# Tuning a nanobody against a YdhG-like protein

A tyrosine on a surface loop marks this site on the YdhG-like domain-containing protein from a Flavobacteriales bacterium. The starting nanobody approaches it with CDR2 and CDR3, meeting both its ring and its backbone.

Target sequence: MDNRAIIFQDLKSILSKYADQLAESGNNETTYHLHGTIPARVGKTDYAGIYFASAVIRTKFVALHFFPIYTHVAEFDAIDAIDANLRKCLKGKSCFHIKKDNKDLYKEIKNLLDLGLKVYRQEGWI

Starting nanobody: QVQLQESGGGLVQAGGSLRLSCAAAGRIDDDYAFGWFRQAPGKEREFVGTMFIAVDLTYYADSVKGRFIISRDNAKNTVYLQMNSLKPEDTAVYYCAAGPFYSLLTGEARYWGQGTQVTVSS

The two are predicted to dock like this:
């Protein structure tokens, strides 16, 4: 029995509560994406909305991609910016491999998303 | 290590179309994107567009939006740049690039191809 569908629906439920402040896209049975809503300049280029986060079903896990780690490195390098259980899921810089239907982990994901939203609001990207 | 090889450049008349290919060899991290950049003689290299392959997202520079389309063949590990309604000011060496998505948006990349020339005659 594959619990990835359960995990994905839980993550999508969490992410979708931010859709009143972020724009959603790629909303289907295997993907869900969130973006900023205000045009922003990054480098020399203007973008209609800056990517924020996604949940995506993968072969052995559900991936949570979280772009604010890239845009606000100092904020997310702080030792307590990412809670301990969620940090153990981090692979590479911004992709968390979620393999368990775990309520403590989901609370930590909500905390991360809230911090991401805070920094995007401070930038004027939402 | 990732190796990138562009192909499909050439000479085309204004108003014409051309499709560039970028073949990737090697392992690509989950959070990487592919991008296209170009450099005209005497100018700085500039961003053309990017595709964040993990999440099906594309972004384009304003100068090419609506005319250029990035796509990917998942089976071949190849990214394409379809260039339509070409103008003489699109004349440049076009580079494929790969790296973290945010870096490509800022004009930086971990890996670069060697470039392919596109010349648009009036």
């Amino acid at each position: 029995m594959d619990n990835r569908a359960i995990i994905f629906q839980d993550l999508k439920s969490i992410l979708s509560k931010y859709a009143d402040q972020l724009a959603e896209s790629g909303n289907n049975e295997t993907t869900y994406h969130l973006h900023g809503t205000i045009p922003a300049r990054v480098g020399k280029t203007d973008y209609a909305g800056i990517y924020f986060a996604s949940a995506v079903i993968r072969t052995k896990f559900v991936a949570l991609h979280f772009f604010p780690i890239y845009t606000h490195v100092a904020e997310f390098d702080a030792i307590d910016a990412i809670d301990a259980n969620l940090r153990k899921c981090l692979k590479g810089k911004s992709c968390f491999h979620i393999k368990k239907d775990n309520k403590d982990l989901y609370k930590e994901i909500k905390n991360l998303l809230d911090l991401g939203l805070k920094v995007y609001r401070q930038e004027g990207w939402i | 290590q990732v190796q990138l090889q562009e192909s499909g450049g050439g000479l085309v008349q204004a108003g014409g179309s051309l499709r560039l290919s970028c073949a990737a060899a090697g392992r690509i991290d989950d959070d990487y994107a592919f991008g296209w950049f170009r450099q005209a003689p005497g100018k700085e290299r500039e961003f053309v567009g990017t595709m964040f392959i993990a999440v099906d997202l594309t972004y384009y520079a304003d100068s090419v939006k609506g005319r250029f389309i990035i796509s990917r063949d998942n089976a071949k590990n190849t990214v394409y740049l379809q260039m339509n309604s070409l103008k003489p000011e699109d004349t440049a060496v076009y580079y494929c690039a790969a790296g973290p998505f945010y870096s490509l948006l800022t004009g930086e990349a971990r890996y670069w191809g060697q470039g392919t020339q596109v010349t648009v005659s009036s």

That tyrosine is the target's Y51, part of an aromatic surface that includes Y47, F67 and Y70. Numbering runs sequentially along each chain, with no antibody scheme. All structures and binding outcomes here are a model's predictions, not measurements.

## L57->M

The CDR2 mutation L57->M is predicted to be deleterious. Leucine rests against the target's H35 and Y51, while with methionine the model cannot place the nanobody reliably. A compact, branched side chain may suit these rings better than a flexible one. The starting design remains the running best.

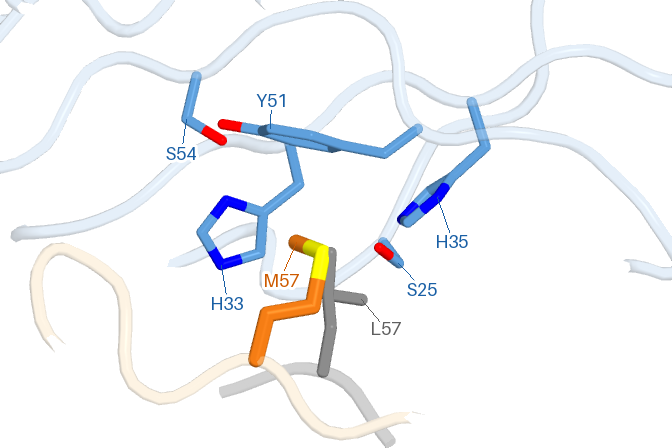
L57->M near target H33, H35 and Y51, with the old side chain gray, the new one orange and target residues blue. Here and below, any dashes link polar atoms that lie close in one sampled model; only those that persist from model to model count as bonds in the text.

## V55->I

With V55->I, also in CDR2, the nanobody is more likely to bind, by the model. Valine touches the target's H33, V56 and H65; isoleucine keeps H33 and trades the others for Y51. Its extra carbon may help it reach the tyrosine ring. I55 joins the running best.

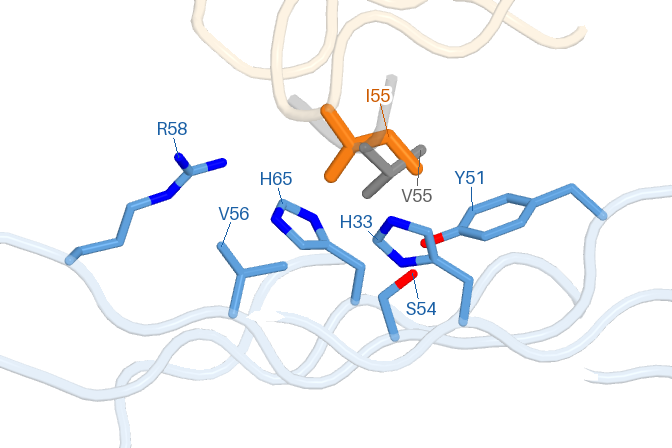
V55->I among target H33, Y51, V56 and H65.

## F52->L

The model rates F52->L in CDR2 as deleterious. Phenylalanine lies against the target's Y51, whereas leucine meets H65. CDR1 gains contacts, but the binder's I55, L57 and Y59 lose theirs with target Y51, H35 and G49, respectively. The ring may help seat CDR2 as a whole, and F52 stays.

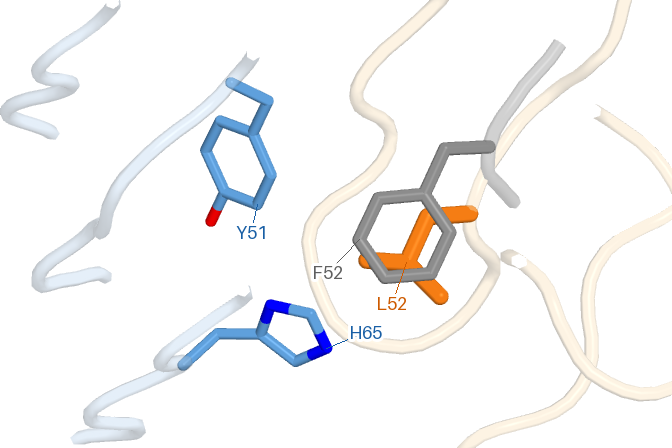
F52->L beside target Y51 and H65.

## Y102->R

In CDR3, Y102->R is predicted to be strongly deleterious. Tyrosine nestles among the target's V42, F67, Y70 and T71, and the arginine variant has no dependable placement. This largely nonpolar patch probably offers little compensation for burying a charge.

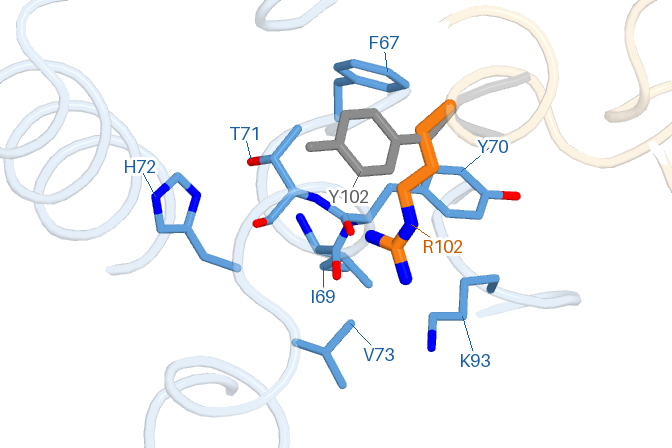
Y102->R laid onto the earlier design's pose, near target F67, Y70, T71 and K93.

## Y59->R

Y59->R makes binding far less likely, by the model. This CDR2 tyrosine leans on the target's Y47 and hydrogen-bonds to the backbone of G49 and Y51. With arginine, no convincing complex emerges. Arginine can donate hydrogen bonds, but presumably cannot reproduce the ring's fit against the loop.

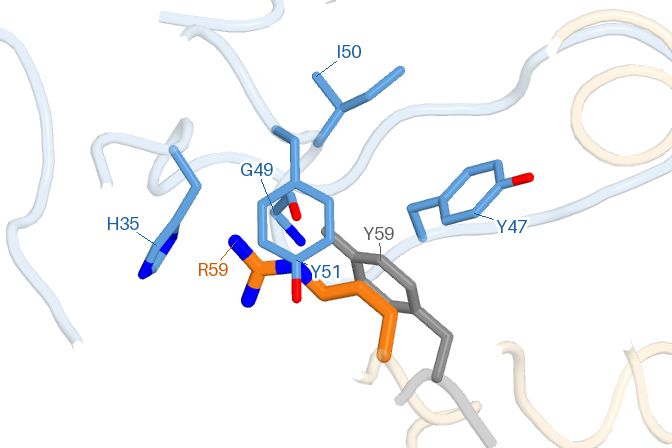
Y59->R beside target Y47, G49, I50 and Y51.

## F52->Y

For F52->Y, the prediction is strongly deleterious. Phenylalanine's contact with target Y51 gives way to an uncertain binding mode. The only addition is a hydroxyl, which may crowd the interface or be buried without a partner.

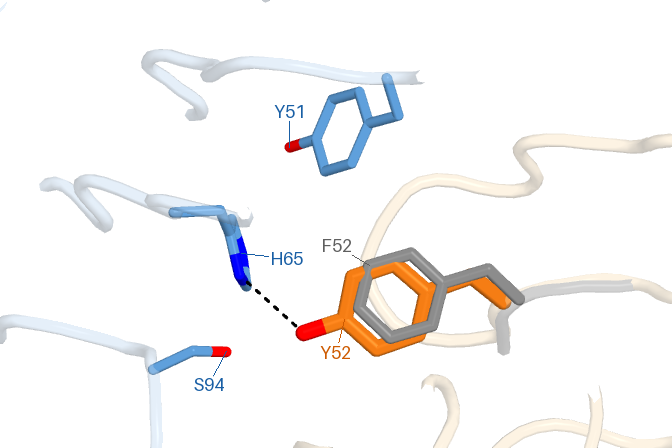
F52->Y near target Y51, H65 and S94.

## L105->G

The CDR3 variant L105->G is far less likely to bind, according to the model. Leucine touches the target's Y47 and F67, and its backbone hydrogen-bonds to Y47. Glycine leaves the docking unresolved, plausibly because it removes the nonpolar contact and loosens that backbone.

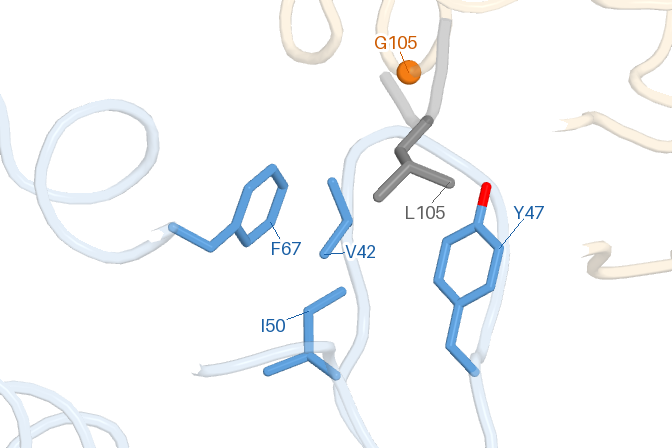
L105->G laid onto the earlier design's pose, with target V42, Y47, I50 and F67.

## Y59->M

Y59->M is predicted to be deleterious. Methionine touches the target's Y47, I50 and Y51 but lacks tyrosine's hydrogen bonds to the loop backbone. The nanobody shifts, gaining some contacts and losing others, including that of its F52 with target Y51. The hydrogen bonds may hold it in register, and Y59 stays.

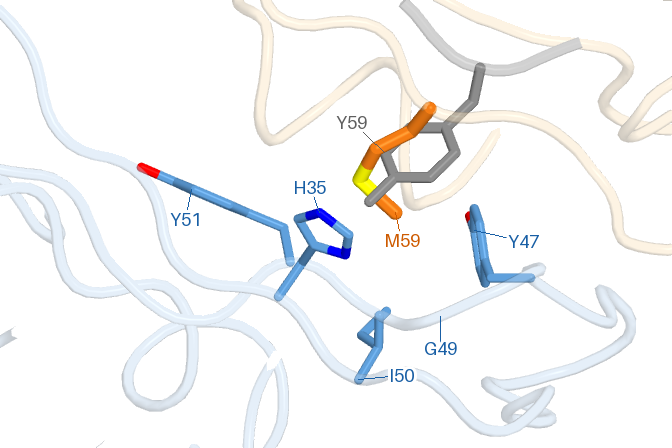
Y59->M beside target Y47, G49, I50 and Y51.

## F101->L

The model finds F101->L in CDR3 strongly beneficial. Phenylalanine spans the target's Y51 and F67, while leucine touches only F67. Elsewhere, the binder's D31 gains a hydrogen bond to the backbone of target S94. A smaller side chain may let the loops settle more comfortably on this aromatic surface. The running best now carries I55 and L101.

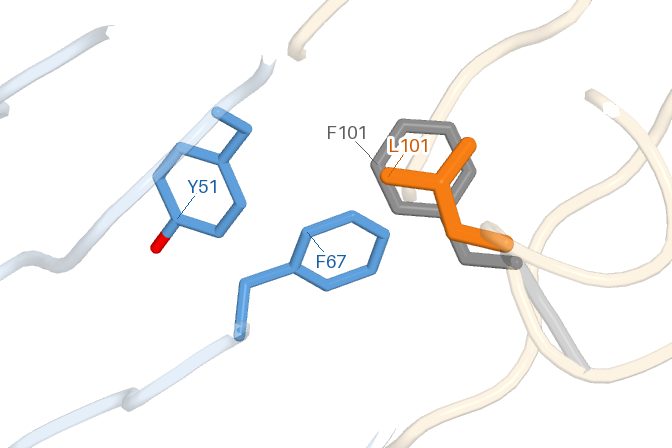
F101->L with target Y51 and F67.

## L105->I

L105->I comes out as strongly deleterious in the prediction. Leucine holds target Y47 through both side chain and backbone, but its isomer yields no trustworthy pose. Isoleucine branches closer to the backbone, which may disturb that arrangement. Together with the glycine variant, this suggests that shape matters as well as hydrophobicity.

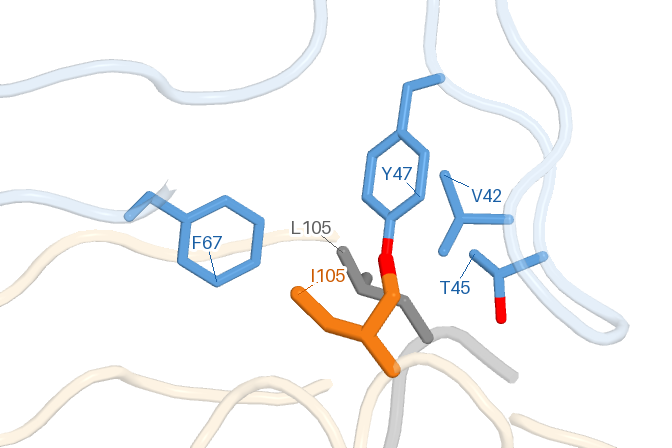
L105->I near target V42, T45, Y47 and F67.

## D31->T

With D31->T in CDR1, modelled binding becomes far less likely. Aspartate hydrogen-bonds to the target's Y70 and the backbone of K93 and S94, whereas the threonine variant cannot be positioned with confidence. A neutral hydroxyl probably cannot sustain the carboxylate's network.

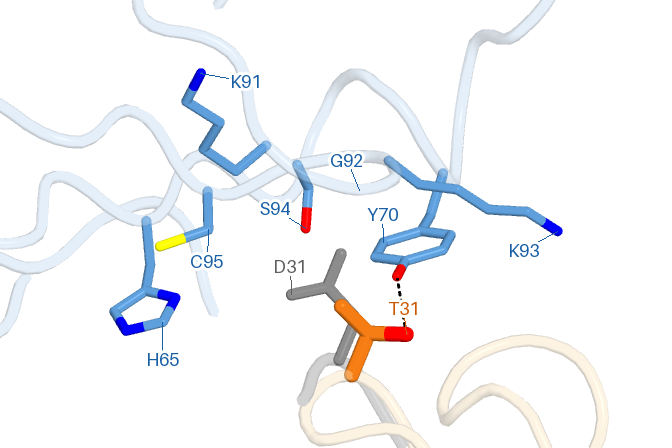
D31->T near target Y70, K93 and S94.

## F52->W and P100->H

Together, F52->W and P100->H are predicted to be beneficial. Tryptophan keeps the contact with target Y51 and also reaches H65, while histidine in CDR3 sits against target Y70, as proline did. The binder's D31 loses its bond to target S94, and its L57 leaves target H35.

The broader ring may fill the site better, but neither mutation can be credited alone. Both enter the running best.

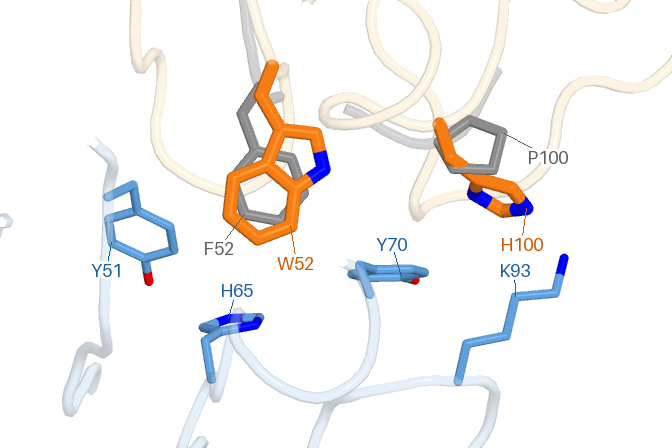
F52->W and P100->H with target Y51, H65, Y70 and K93.

## Y102->G

By the model, Y102->G leaves the nanobody far less likely to bind. Tyrosine now reaches the target's W125 as well as V42, F67, Y70 and T71, and without it no clear pose forms. Since arginine also fares badly, the patch seems to favor a large, uncharged ring.

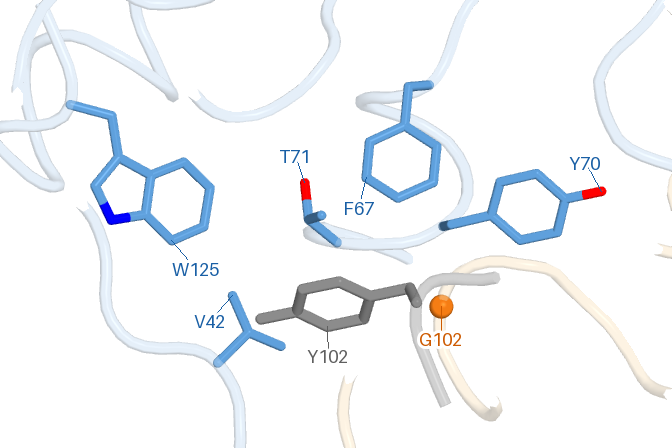
Y102->G among target V42, F67, Y70, T71 and W125.

## W52->L

W52->L is predicted to be strongly deleterious. Where tryptophan bridges the target's Y51 and H65, leucine only grazes Y51, and the binder's Y102 loses target W125. This again points to a broad ring at position 52, though it does not reveal what H100 contributes.

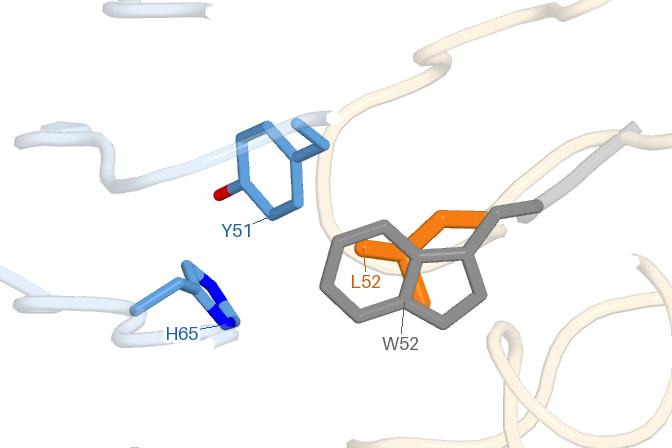
W52->L beside target Y51 and H65.

## G99->I

The prediction for G99->I in CDR3 is deleterious. Neither residue steadily touches the target, yet the pose moves. The binder's W52 and I55 find new partners, and its E44 loses a salt bridge to target K44. The effect looks indirect, perhaps because glycine permits a loop shape that isoleucine resists.

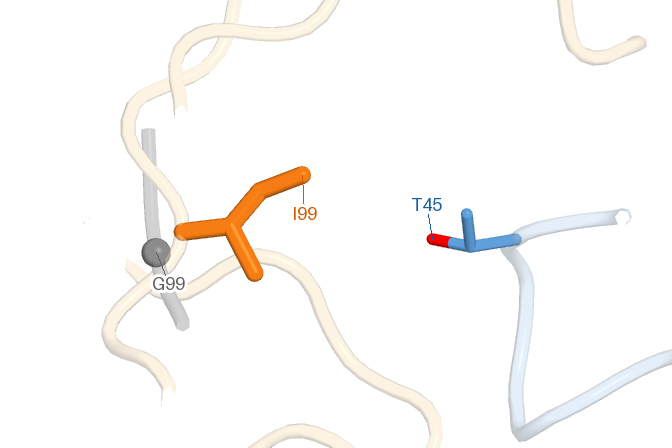
G99->I near target T45, with the old binder laid onto the new pose.

## Y32->M and W52->G

Pairing Y32->M with W52->G makes binding far less likely in the model. Position 32 in CDR1 has no lasting target contact before or after, while glycine gives up tryptophan's contacts with target Y51 and H65. The missing ring is a plausible cause, but an indirect effect of M32 cannot be excluded.

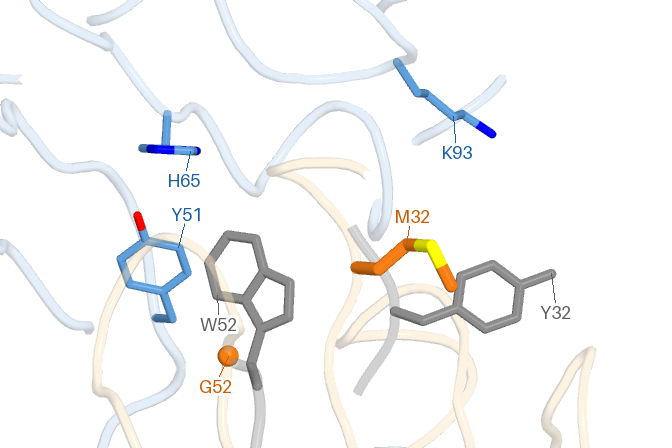
Y32->M and W52->G with target Y51, H65 and K93.

## G99->I and Y102->R

The combination of G99->I and Y102->R is predicted to be strongly deleterious. Glycine has no steady contact to lose, but tyrosine's seat by the target's F67, Y70 and W125 is given up, and the model settles on no reliable complex. Each mutation was unfavorable alone, and neither appears to rescue the other. The running best is unchanged.

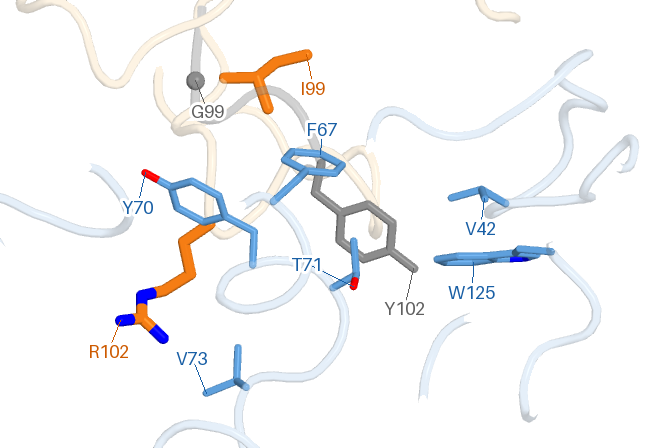
G99->I and Y102->R laid onto the earlier design's pose, near target V42, F67, Y70 and W125.

## The design with F52->W, V55->I, P100->H and F101->L

The best design overall carries these four mutations. It is predicted to be far more likely to bind than the start, with moderate confidence in its modelled interface.

Final nanobody: QVQLQESGGGLVQAGGSLRLSCAAAGRIDDDYAFGWFRQAPGKEREFVGTMWIAIDLTYYADSVKGRFIISRDNAKNTVYLQMNSLKPEDTAVYYCAAGHLYSLLTGEARYWGQGTQVTVSS

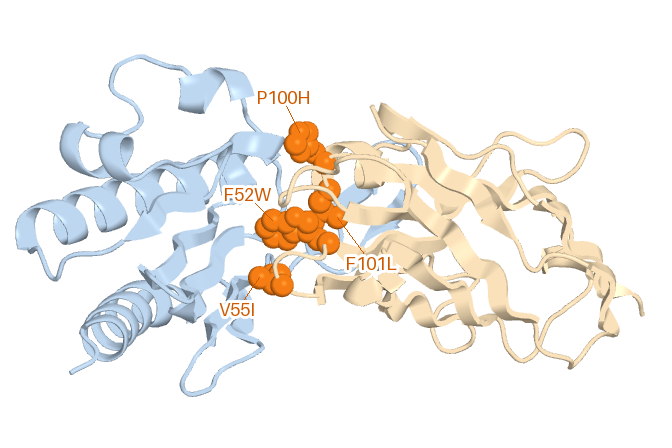
The final complex, with the target pale blue, the binder pale orange and side chains that differ from the start as orange spheres.

## What this target wants

The predictions favor closely fitted nonpolar side chains against the target's rings. In CDR3, that means tyrosine at 102 for the patch around target F67 and Y70, leucine rather than phenylalanine at 101, and leucine at 105 against target Y47. In CDR2, they favor isoleucine at 55, leucine at 57 and a broad ring at 52, all around target Y51. Tryptophan at 52 does best, in company with histidine at 100.

They also favor keeping the binder's polar anchors: D31 for target Y70, and Y59 for the backbone of target G49 and Y51.

By the model, the binder should avoid arginine at 59 or 102, methionine at 57 or 59, threonine at 31, and glycine at 102 or 105. Leucine or tyrosine at 52 and isoleucine at 105 are disfavored too, however conservative they look, as is isoleucine in place of glycine at 99.